User: How does an antibody grip a mostly helical surface where small nonpolar side chains lie among polar and charged ones? Covering the former helps, but stripping water from the latter has a price. The target is a STAS/SEC14 domain-containing protein from Pontibacter, and the binder is an antibody Fv.

Target sequence: MIIENPVLRLDYNPATDVLHVEWPDVKEYTVAEAEYAIESIVSTLRLYDIKYLLADTRKGVVEIPQERYKTIITNFAVSLVATRVRKLARVVPDLSLRAQAIQEVKQETQLKVEIQTFMNVEEATQWLTA

Starting heavy and light chains: VH: EVQLVQSGAEVKKPGESLKISCKGSGYSFTGVFIGWVRQMPGKGLEWMGMIYLSISITYYSEKFKVQVTISADKSISTAYLQWSSLKASDTAMYYCARAYLFEGLKLDYWGQGTLVTVSS VL: DIVMTQTPLSLSVTPGQPASISCRSSQSLVYGNGKNALHWYLQKPGQSPQLLIYEASNRASGVPDRFSGSGSGTDFTLKISRVEAEDVGVYYCMQMFVGDNTFGQGTKVEIK

Co-folded model of the target and the binder:
Amino acid sequence: MIIENPVLRLDYNPATDVLHVEWPDVKEYTVAEAEYAIESIVSTLRLYDIKYLLADTRKGVVEIPQERYKTIITNFAVSLVATRVRKLARVVPDLSLRAQAIQEVKQETQLKVEIQTFMNVEEATQWLTA
Amino acid sequence: EVQLVQSGAEVKKPGESLKISCKGSGYSFTGVFIGWVRQMPGKGLEWMGMIYLSISITYYSEKFKVQVTISADKSISTAYLQWSSLKASDTAMYYCARAYLFEGLKLDYWGQGTLVTVSS
Amino acid sequence: DIVMTQTPLSLSVTPGQPASISCRSSQSLVYGNGKNALHWYLQKPGQSPQLLIYEASNRASGVPDRFSGSGSGTDFTLKISRVEAEDVGVYYCMQMFVGDNTFGQGTKVEIK
Repeated sequence: MIIENPVLRLDYNPATDVLHVEWPDVKEYTVAEAEYAIESIVSTLRLYDIKYLLADTRKGVVEIPQERYKTIITNFAVSLVATRVRKLARVVPDLSLRAQAIQEVKQETQLKVEIQTFMNVEEATQWLTA
Repeated sequence: EVQLVQSGAEVKKPGESLKISCKGSGYSFTGVFIGWVRQMPGKGLEWMGMIYLSISITYYSEKFKVQVTISADKSISTAYLQWSSLKASDTAMYYCARAYLFEGLKLDYWGQGTLVTVSS
Repeated sequence: DIVMTQTPLSLSVTPGQPASISCRSSQSLVYGNGKNALHWYLQKPGQSPQLLIYEASNRASGVPDRFSGSGSGTDFTLKISRVEAEDVGVYYCMQMFVGDNTFGQGTKVEIK
């Protein structure tokens, strides 16, 4: 089920309870666009009581300083606590991409969400639904 | 210097609405929560909930989740605690406090408290 | 909800003597690399609460070194090595995670 959104592709599968979030193939986007994207994802997760989140970032290159990126992912992580999400799969073009920032947020915040990183959607989906 | 300044004492009747405020200064919003704590006369501290200021997401304890509304106005660095219909049992001291995510998520600065009295 | 239980609920201490307050949680409070989401507060008579100890064992700024915290997981202790008159008040432990927070019942400390 495609959920209309001006910034992201949101594809929810009720049979697996997986929300597939895909950033479009775009250049750098603003902090305001990132915040809107977070709000959209969180609203969708709450509306459908979703347990599994697949964040596909392979196409969406974010050209922002590391400290600003850490702020954005922290806001996202904090927001996930307000939902029933149990697992988050990150799909990335390179396992080293932003790895330090992600690890720091996981260590500095209390998240009851399991987070794993993958290079393809198939493996990510298998992990989410196992 | 971090400061939290709360609105003044309130005397209300049962059934009336009320919105009390907590104005903050001396910090940026990134990683900041404003929490609310109730202390009934002669009783201990009770956690009510908090708001994450960056994106205005709220978290409530189960006891208070339908009793109050927590909100914020970032443009004036102010958090709010609100009742639509007060009860006599809402008579208490209400504190706001700041929590900062990156320094251990602790209530490091507290407001002076707002006394709310609800009586016929 | 995580339940926080303090003992004792009341403590009467001779000035200069030690005091010890226990706090137990119904679940482990460990997060990150062994940190504990457990904090201690003092509410002196007629005042707002103030932070004493954070993450089980770290003294907040301006807190005298006669206050110490210890413990990990589910069992925590606040110690005052030599109680002074200014230490009178109610002591609270608190667990604090994003979206899950609970105070203990409080321990009233008095000078006898």

Expert: The structures and binding effects here are all model predictions, so experiments might show something different. Numbering runs sequentially along each chain, not by an antibody scheme. Each mutant is built on the running best and compared with it.

User: Light F97, in CDR-L3, rests against target Q110. Would the light F97→Y mutant bind less well than the starting design?

Expert: Yes, it is predicted to bind less well, and it has no reliable pose. Tyrosine adds only a hydroxyl, so this spot may lack room or a partner for one.

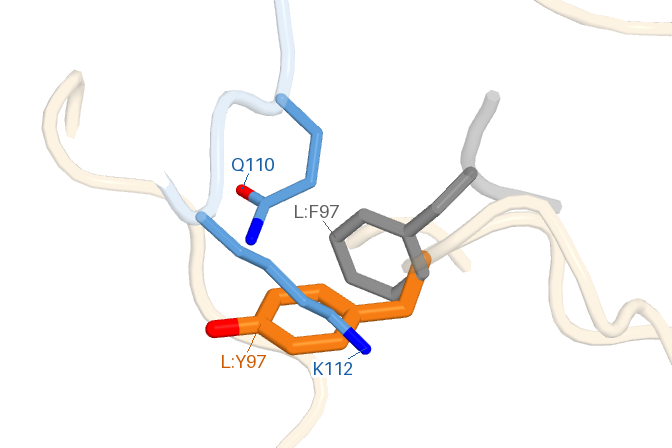
Light F97→Y is overlaid on the earlier pose, with the old side chain gray, the new one orange, and target Q110 and K112 blue. Here and below, any dashes link polar atoms that lie close in one sampled model; some don't hold up in repeat predictions, and the text doesn't count them.

User: Heavy S54 grazes target N75, light Y31 lies against target T109 and Q110, and light N33 brushes target Q107. Is the mutant with heavy S54→Q, light Y31→N and light N33→L predicted to be the better binder?

Expert: No, it is predicted to be worse. Its placement is uncertain, and the effects of the three mutations cannot be separated.

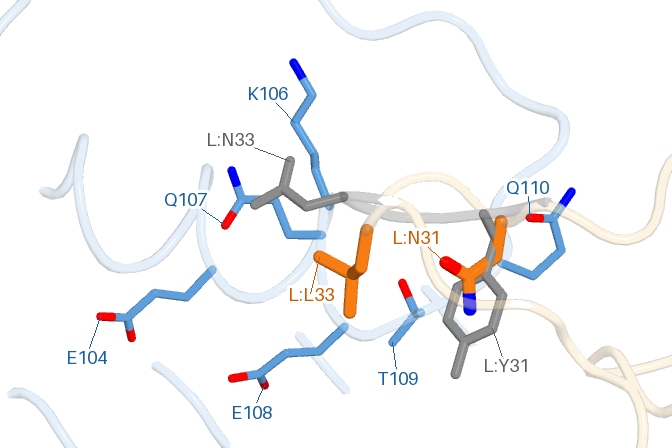
Light Y31→N and N33→L are overlaid on the earlier pose near target Q107, T109 and Q110.

User: In CDR-H2, heavy Y52 hydrogen-bonds to target N75 and touches target V78. Heavy Y59 hydrogen-bonds to that valine's backbone and covers target V78, V81 and A82. Say what heavy Y52→F with Y59→G does to the interaction.

Expert: The pair is predicted to loosen it, leaving no dependable pose. Glycine removes a whole ring from a nonpolar patch, and phenylalanine lacks the hydrogen-bonding hydroxyl. Either loss could matter.

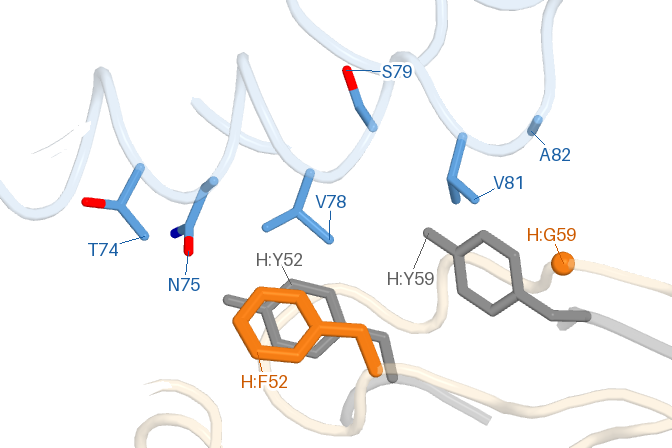
Heavy Y52→F and Y59→G appear with target N75, V78, V81 and A82.

User: Heavy T30, in CDR-H1, touches target T71, while light Y31, in CDR-L1, meets target T109 and Q110. True or false: heavy T30→D with light Y31→Q strengthens binding.

Expert: True, predicted binding improves, and this becomes the running best. Heavy D30 has no lasting target contact, light Q31 lies against target Q110, and heavy F102 gains contact with target E108. That added packing may help, but neither mutation can be credited alone.

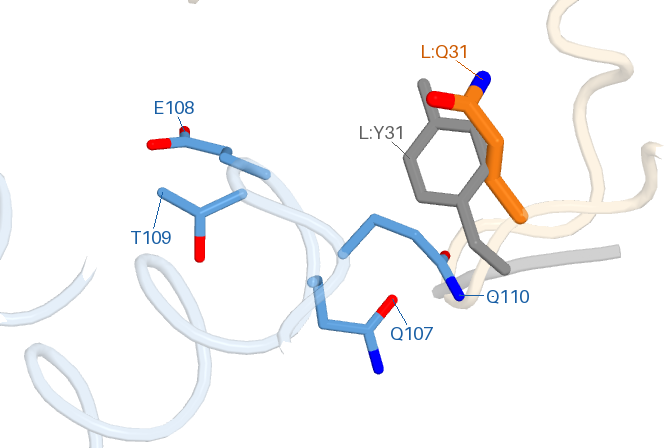
Light Y31→Q is shown beside target Q107, E108, T109 and Q110.

User: Heavy I57, in CDR-H2, sits against target S79. Evaluate heavy I57→S: better binder, worse binder, or equivalent?

Expert: A far worse binder by prediction, with no settled pose. Although the target partner is polar, isoleucine's bulk probably supplies a close fit that a small serine cannot.

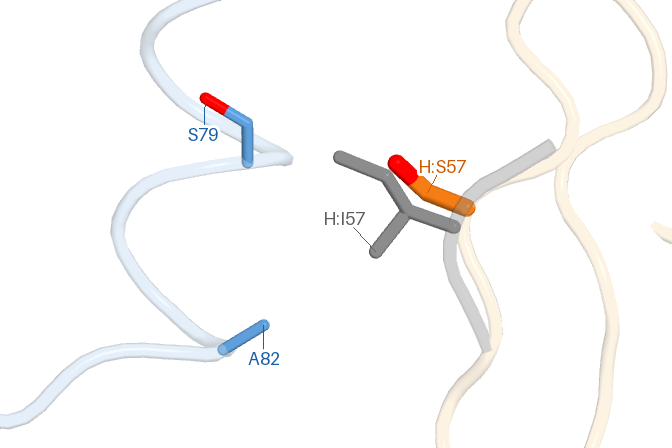
Heavy I57→S is overlaid on the earlier pose beside target S79 and A82.

User: In the same loop, heavy I55 leans on target N75. Does heavy I55→K reduce affinity?

Expert: Yes, predicted affinity falls sharply, and the binder cannot be placed reliably. Lysine replaces a compact nonpolar group with a flexible, charged one that is probably costly to bury.

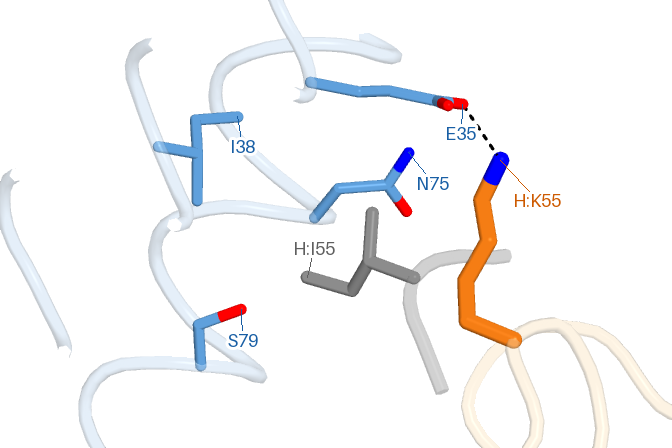
Heavy I55→K appears among target E35, I38, N75 and S79.

User: Heavy L101, in CDR-H3, contacts target T109. Light N33 skims target Q107, and light V98, in CDR-L3, meets target V81. Would the mutant with heavy L101→N, light N33→L and light V98→I bind less well than the running best?

Expert: Yes, it is expected to bind much less well, and no trustworthy pose emerges. Losing leucine's nonpolar packing on target T109 is one possible cause, though the light mutations could also contribute.

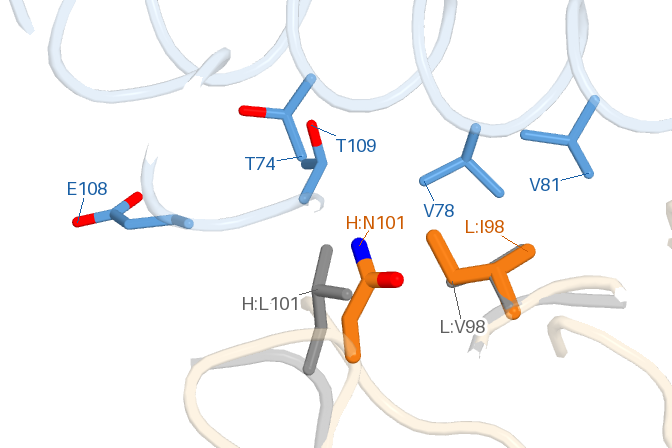
Heavy L101→N and light V98→I are overlaid on the earlier pose near target V78, V81 and T109.

User: Heavy F33 covers target V78. Light V30 has no stable target contact, and light G32 makes a backbone hydrogen bond with target Q110. Is the mutant with heavy F33→V, light V30→P and light G32→K predicted to be the better binder?

Expert: No, it is predicted to be far worse, and its contacts are unresolved. Valine may leave a gap over target V78, while adding proline and removing glycine could distort CDR-L1.

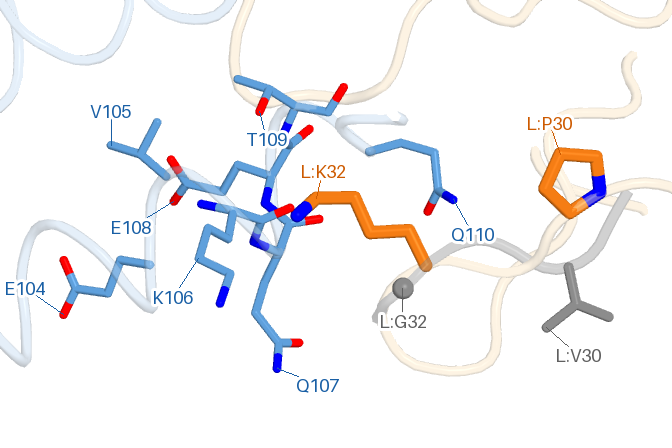
Light G32→K and V30→P are overlaid on the earlier pose along target E104 through Q110.

User: Back to heavy I55 and its packing against target N75. Say what heavy I55→Q does to the interaction.

Expert: It greatly loosens the predicted interaction, with no clear pose. Neutral glutamine fares badly just as lysine does, so charge alone is an unlikely explanation. The position seems to need a compact nonpolar side chain.

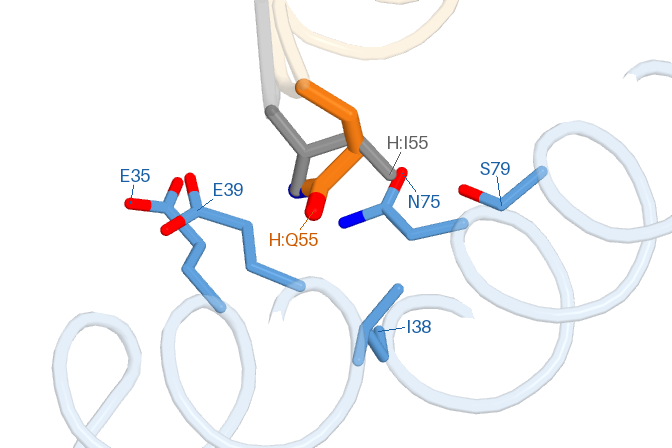
Heavy I55→Q is shown with target E35, I38, N75 and S79.

User: Heavy F29 makes no persistent target contact, light Q31 touches target Q110, and light V98 touches target V81. True or false: combining heavy F29→L, light Q31→Y and light V98→I strengthens binding.

Expert: True, modelled binding improves, and all three enter the running best. Heavy L29 stays off the target, and the restored light Y31 rests on target Q110. Light I98 spans target V81 and T109, and both it and light M96 gain backbone hydrogen bonds with target Q110. Isoleucine's extra carbon may seat CDR-L3 better, but its effect is not isolated, and it also occurs in an earlier, much poorer combination.

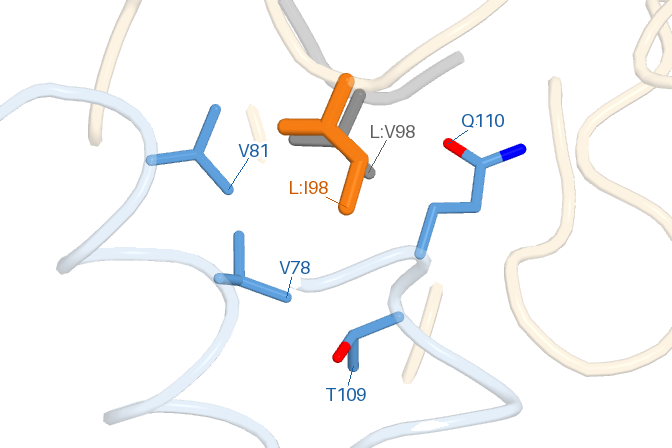
Light V98→I appears with target V78, V81, T109 and Q110.

User: Heavy L105 only grazes target Q110, light G99 brushes target V81, and light N101 has no regular target partner. Evaluate heavy L105→F with light G99→P and N101→H: better binder, worse binder, or equivalent?

Expert: A much worse binder in the prediction, without a reliable pose. Such faint contacts do not explain the drop. Proline may strain CDR-L3, or the larger rings may crowd neighbouring loops.

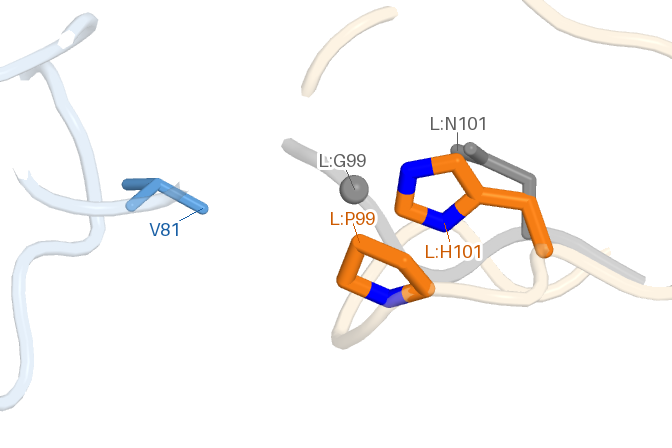
Light G99→P and N101→H are overlaid on the earlier pose near target V81.

User: Heavy Y59 now lies over target V81 and A82 and hydrogen-bonds to the backbone of target V78. Does heavy Y59→T reduce affinity?

Expert: Yes, computed affinity decreases. Heavy T59 just brushes target V81, which suggests that threonine is too short to cover the nonpolar patch as a ring does.

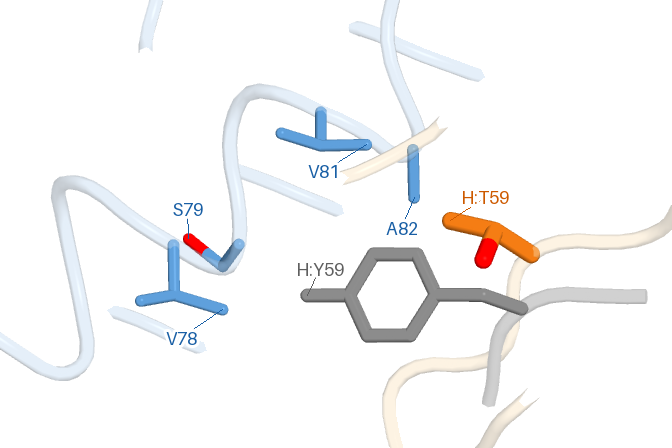
Heavy Y59→T is shown facing target V78, V81 and A82.

User: Heavy Y52 hydrogen-bonds to target N75 and touches target V78, while light N33 has no firm contact. Light I98 meets target V81 and T109 and makes a backbone hydrogen bond with target Q110. Would the mutant with heavy Y52→N, light N33→Y and light I98→S bind less well than the running best?

Expert: Yes, it is predicted to bind less well, and in a different pose. Heavy N52 grazes target Q116, light Y33 lies on target E63, I64 and P65, and light S98 makes a backbone hydrogen bond with target D94. Shrinking central side chains may undo the original fit.

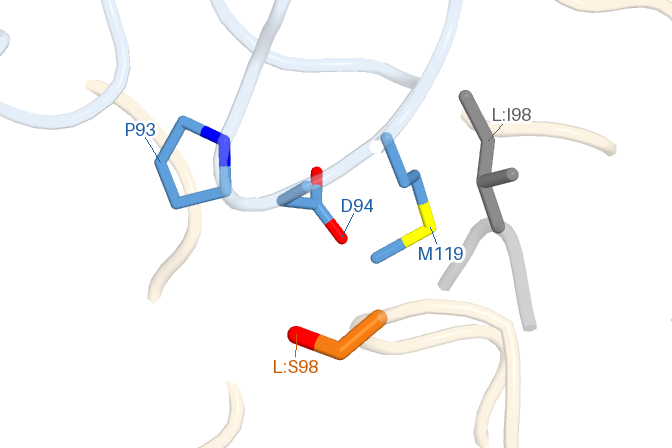
Light I98→S appears near target P93, D94 and M119, with the old binder overlaid on the new pose.

User: Light Y31 rests on target Q110. Is the mutant with light Y31→Q alone predicted to be the better binder?

Expert: No, it is predicted to be worse. The pose shifts, and light Q31 only skims target K112. Heavy I57 leaves target S79, and light M96 and I98 lose their backbone hydrogen bonds with target Q110. The ring may steady this arrangement. The earlier gain with glutamine could reflect the accompanying heavy T30→D or the different surrounding sequence.

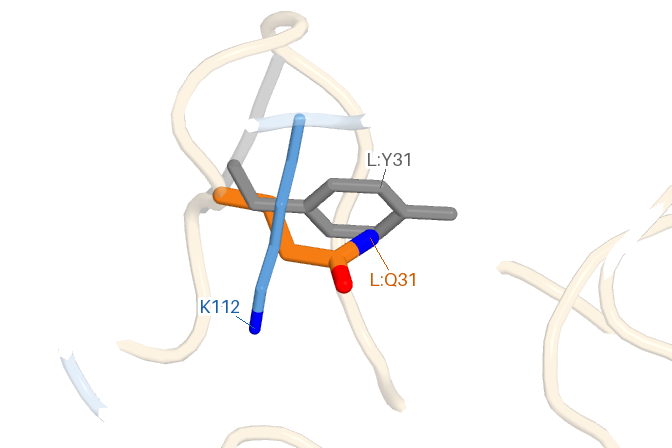
Light Y31→Q appears near target K112, with the old binder overlaid on the new pose.

User: Heavy I57 contacts target S79, and heavy L101 contacts target T109. Say what heavy I57→V with L101→D does to the interaction.

Expert: The pair is predicted to loosen it greatly, and the pose is uncertain. Burying aspartate's charge in place of leucine looks costly, although trimming the isoleucine could matter too.

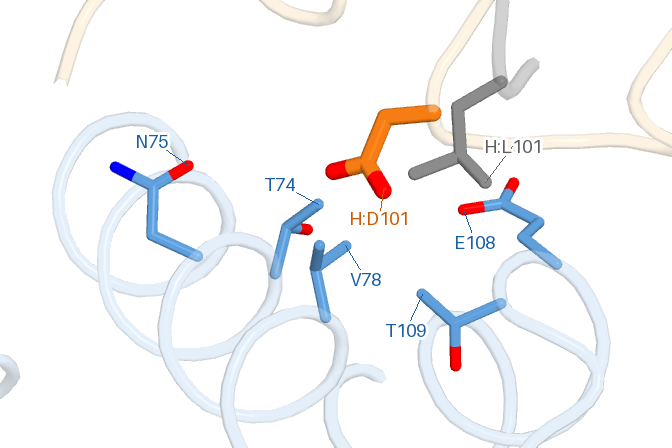
Heavy L101→D is overlaid on the earlier pose near target T74, V78, E108 and T109.

User: Heavy Y52 still hydrogen-bonds to target N75 and touches target V78. Heavy S54 brushes target E35 and N75, and heavy L105 grazes target Q110. True or false: combining heavy Y52→F, S54→N and L105→N strengthens binding.

Expert: False; predicted binding gets much weaker, with no dependable pose. Every mutant that replaces heavy Y52 fares worse, which fits a useful hydrogen bond to target N75, but none changes that residue alone.

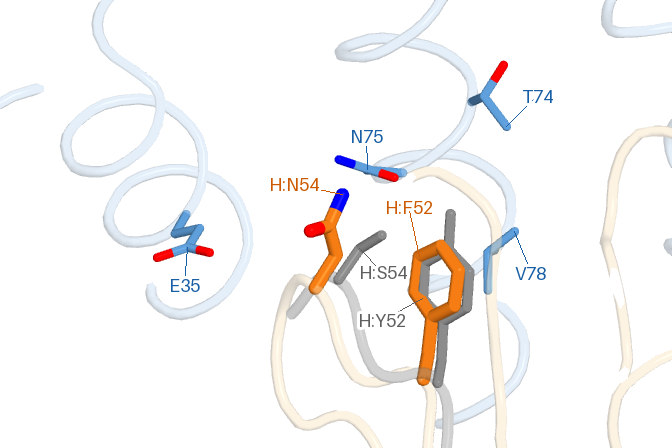
Heavy Y52→F and S54→N are shown with target E35, T74, N75 and V78.

User: Heavy Y59 covers target V81 and A82, with its hydrogen bond to the backbone of target V78. Does heavy Y59→F reduce affinity?

Expert: No, predicted affinity increases, making this the running best. Heavy F59 gives up the hydrogen bond but lies across target V78, V81 and A82. Together with the threonine result, this suggests that the ring is what counts. The hydroxyl may not repay the cost of leaving water, since a helix backbone is already largely hydrogen-bonded.

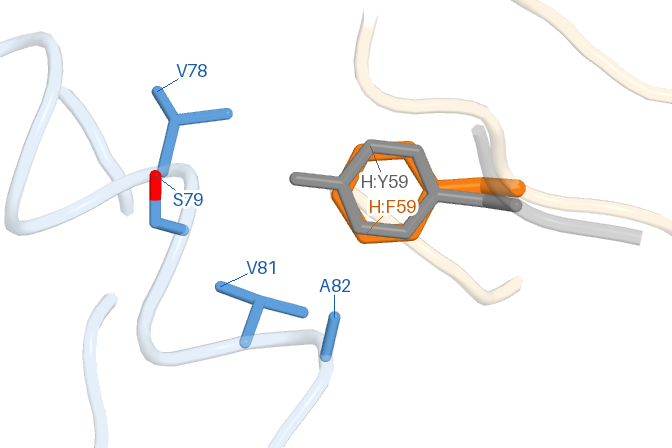
Heavy Y59→F is shown facing target V78, S79, V81 and A82.

User: Which design is best overall?

Expert: The one carrying heavy F29→L, T30→D and Y59→F with light V98→I, and with light Y31 as it began. It is predicted to bind far better than the start, and its interface is modelled with confidence.

Final heavy and light chains: VH: EVQLVQSGAEVKKPGESLKISCKGSGYSLDGVFIGWVRQMPGKGLEWMGMIYLSISITFYSEKFKVQVTISADKSISTAYLQWSSLKASDTAMYYCARAYLFEGLKLDYWGQGTLVTVSS VL: DIVMTQTPLSLSVTPGQPASISCRSSQSLVYGNGKNALHWYLQKPGQSPQLLIYEASNRASGVPDRFSGSGSGTDFTLKISRVEAEDVGVYYCMQMFIGDNTFGQGTKVEIK

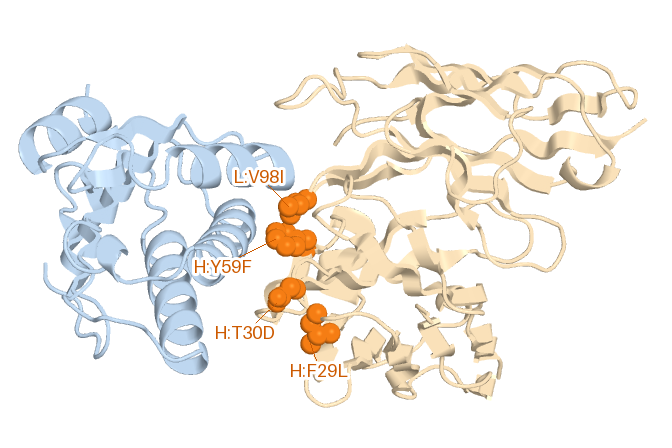
The whole final complex shows the target in pale blue, the binder in pale orange, and side chains that differ from the start as orange spheres.

User: What does this target want from a binder?

Expert: The predictions favor nonpolar cover over target V78, V81 and A82, supplied by rings at heavy F33 and F59 and by light I98. They also favor branched nonpolar side chains at heavy I55 and I57, even against polar target N75 and S79. In the final model, heavy Y52 and S54 hydrogen-bond to target N75, and heavy framework K74 forms a salt bridge with target E35.

Across the site, heavy L101 covers target T109, and heavy F102 meets target T74 and E108. Target Q110 is held by the rings of light Y31 and F97 and by backbone hydrogen bonds with light M96 and I98.

The single mutations argue against polar replacements for heavy I55 or I57, a short side chain at heavy 59, a hydroxyl on light F97, and glutamine at light 31 in this setting. With less certainty, the combinations argue for keeping heavy Y52, keeping heavy 101 nonpolar, and avoiding new prolines in the light-chain loops.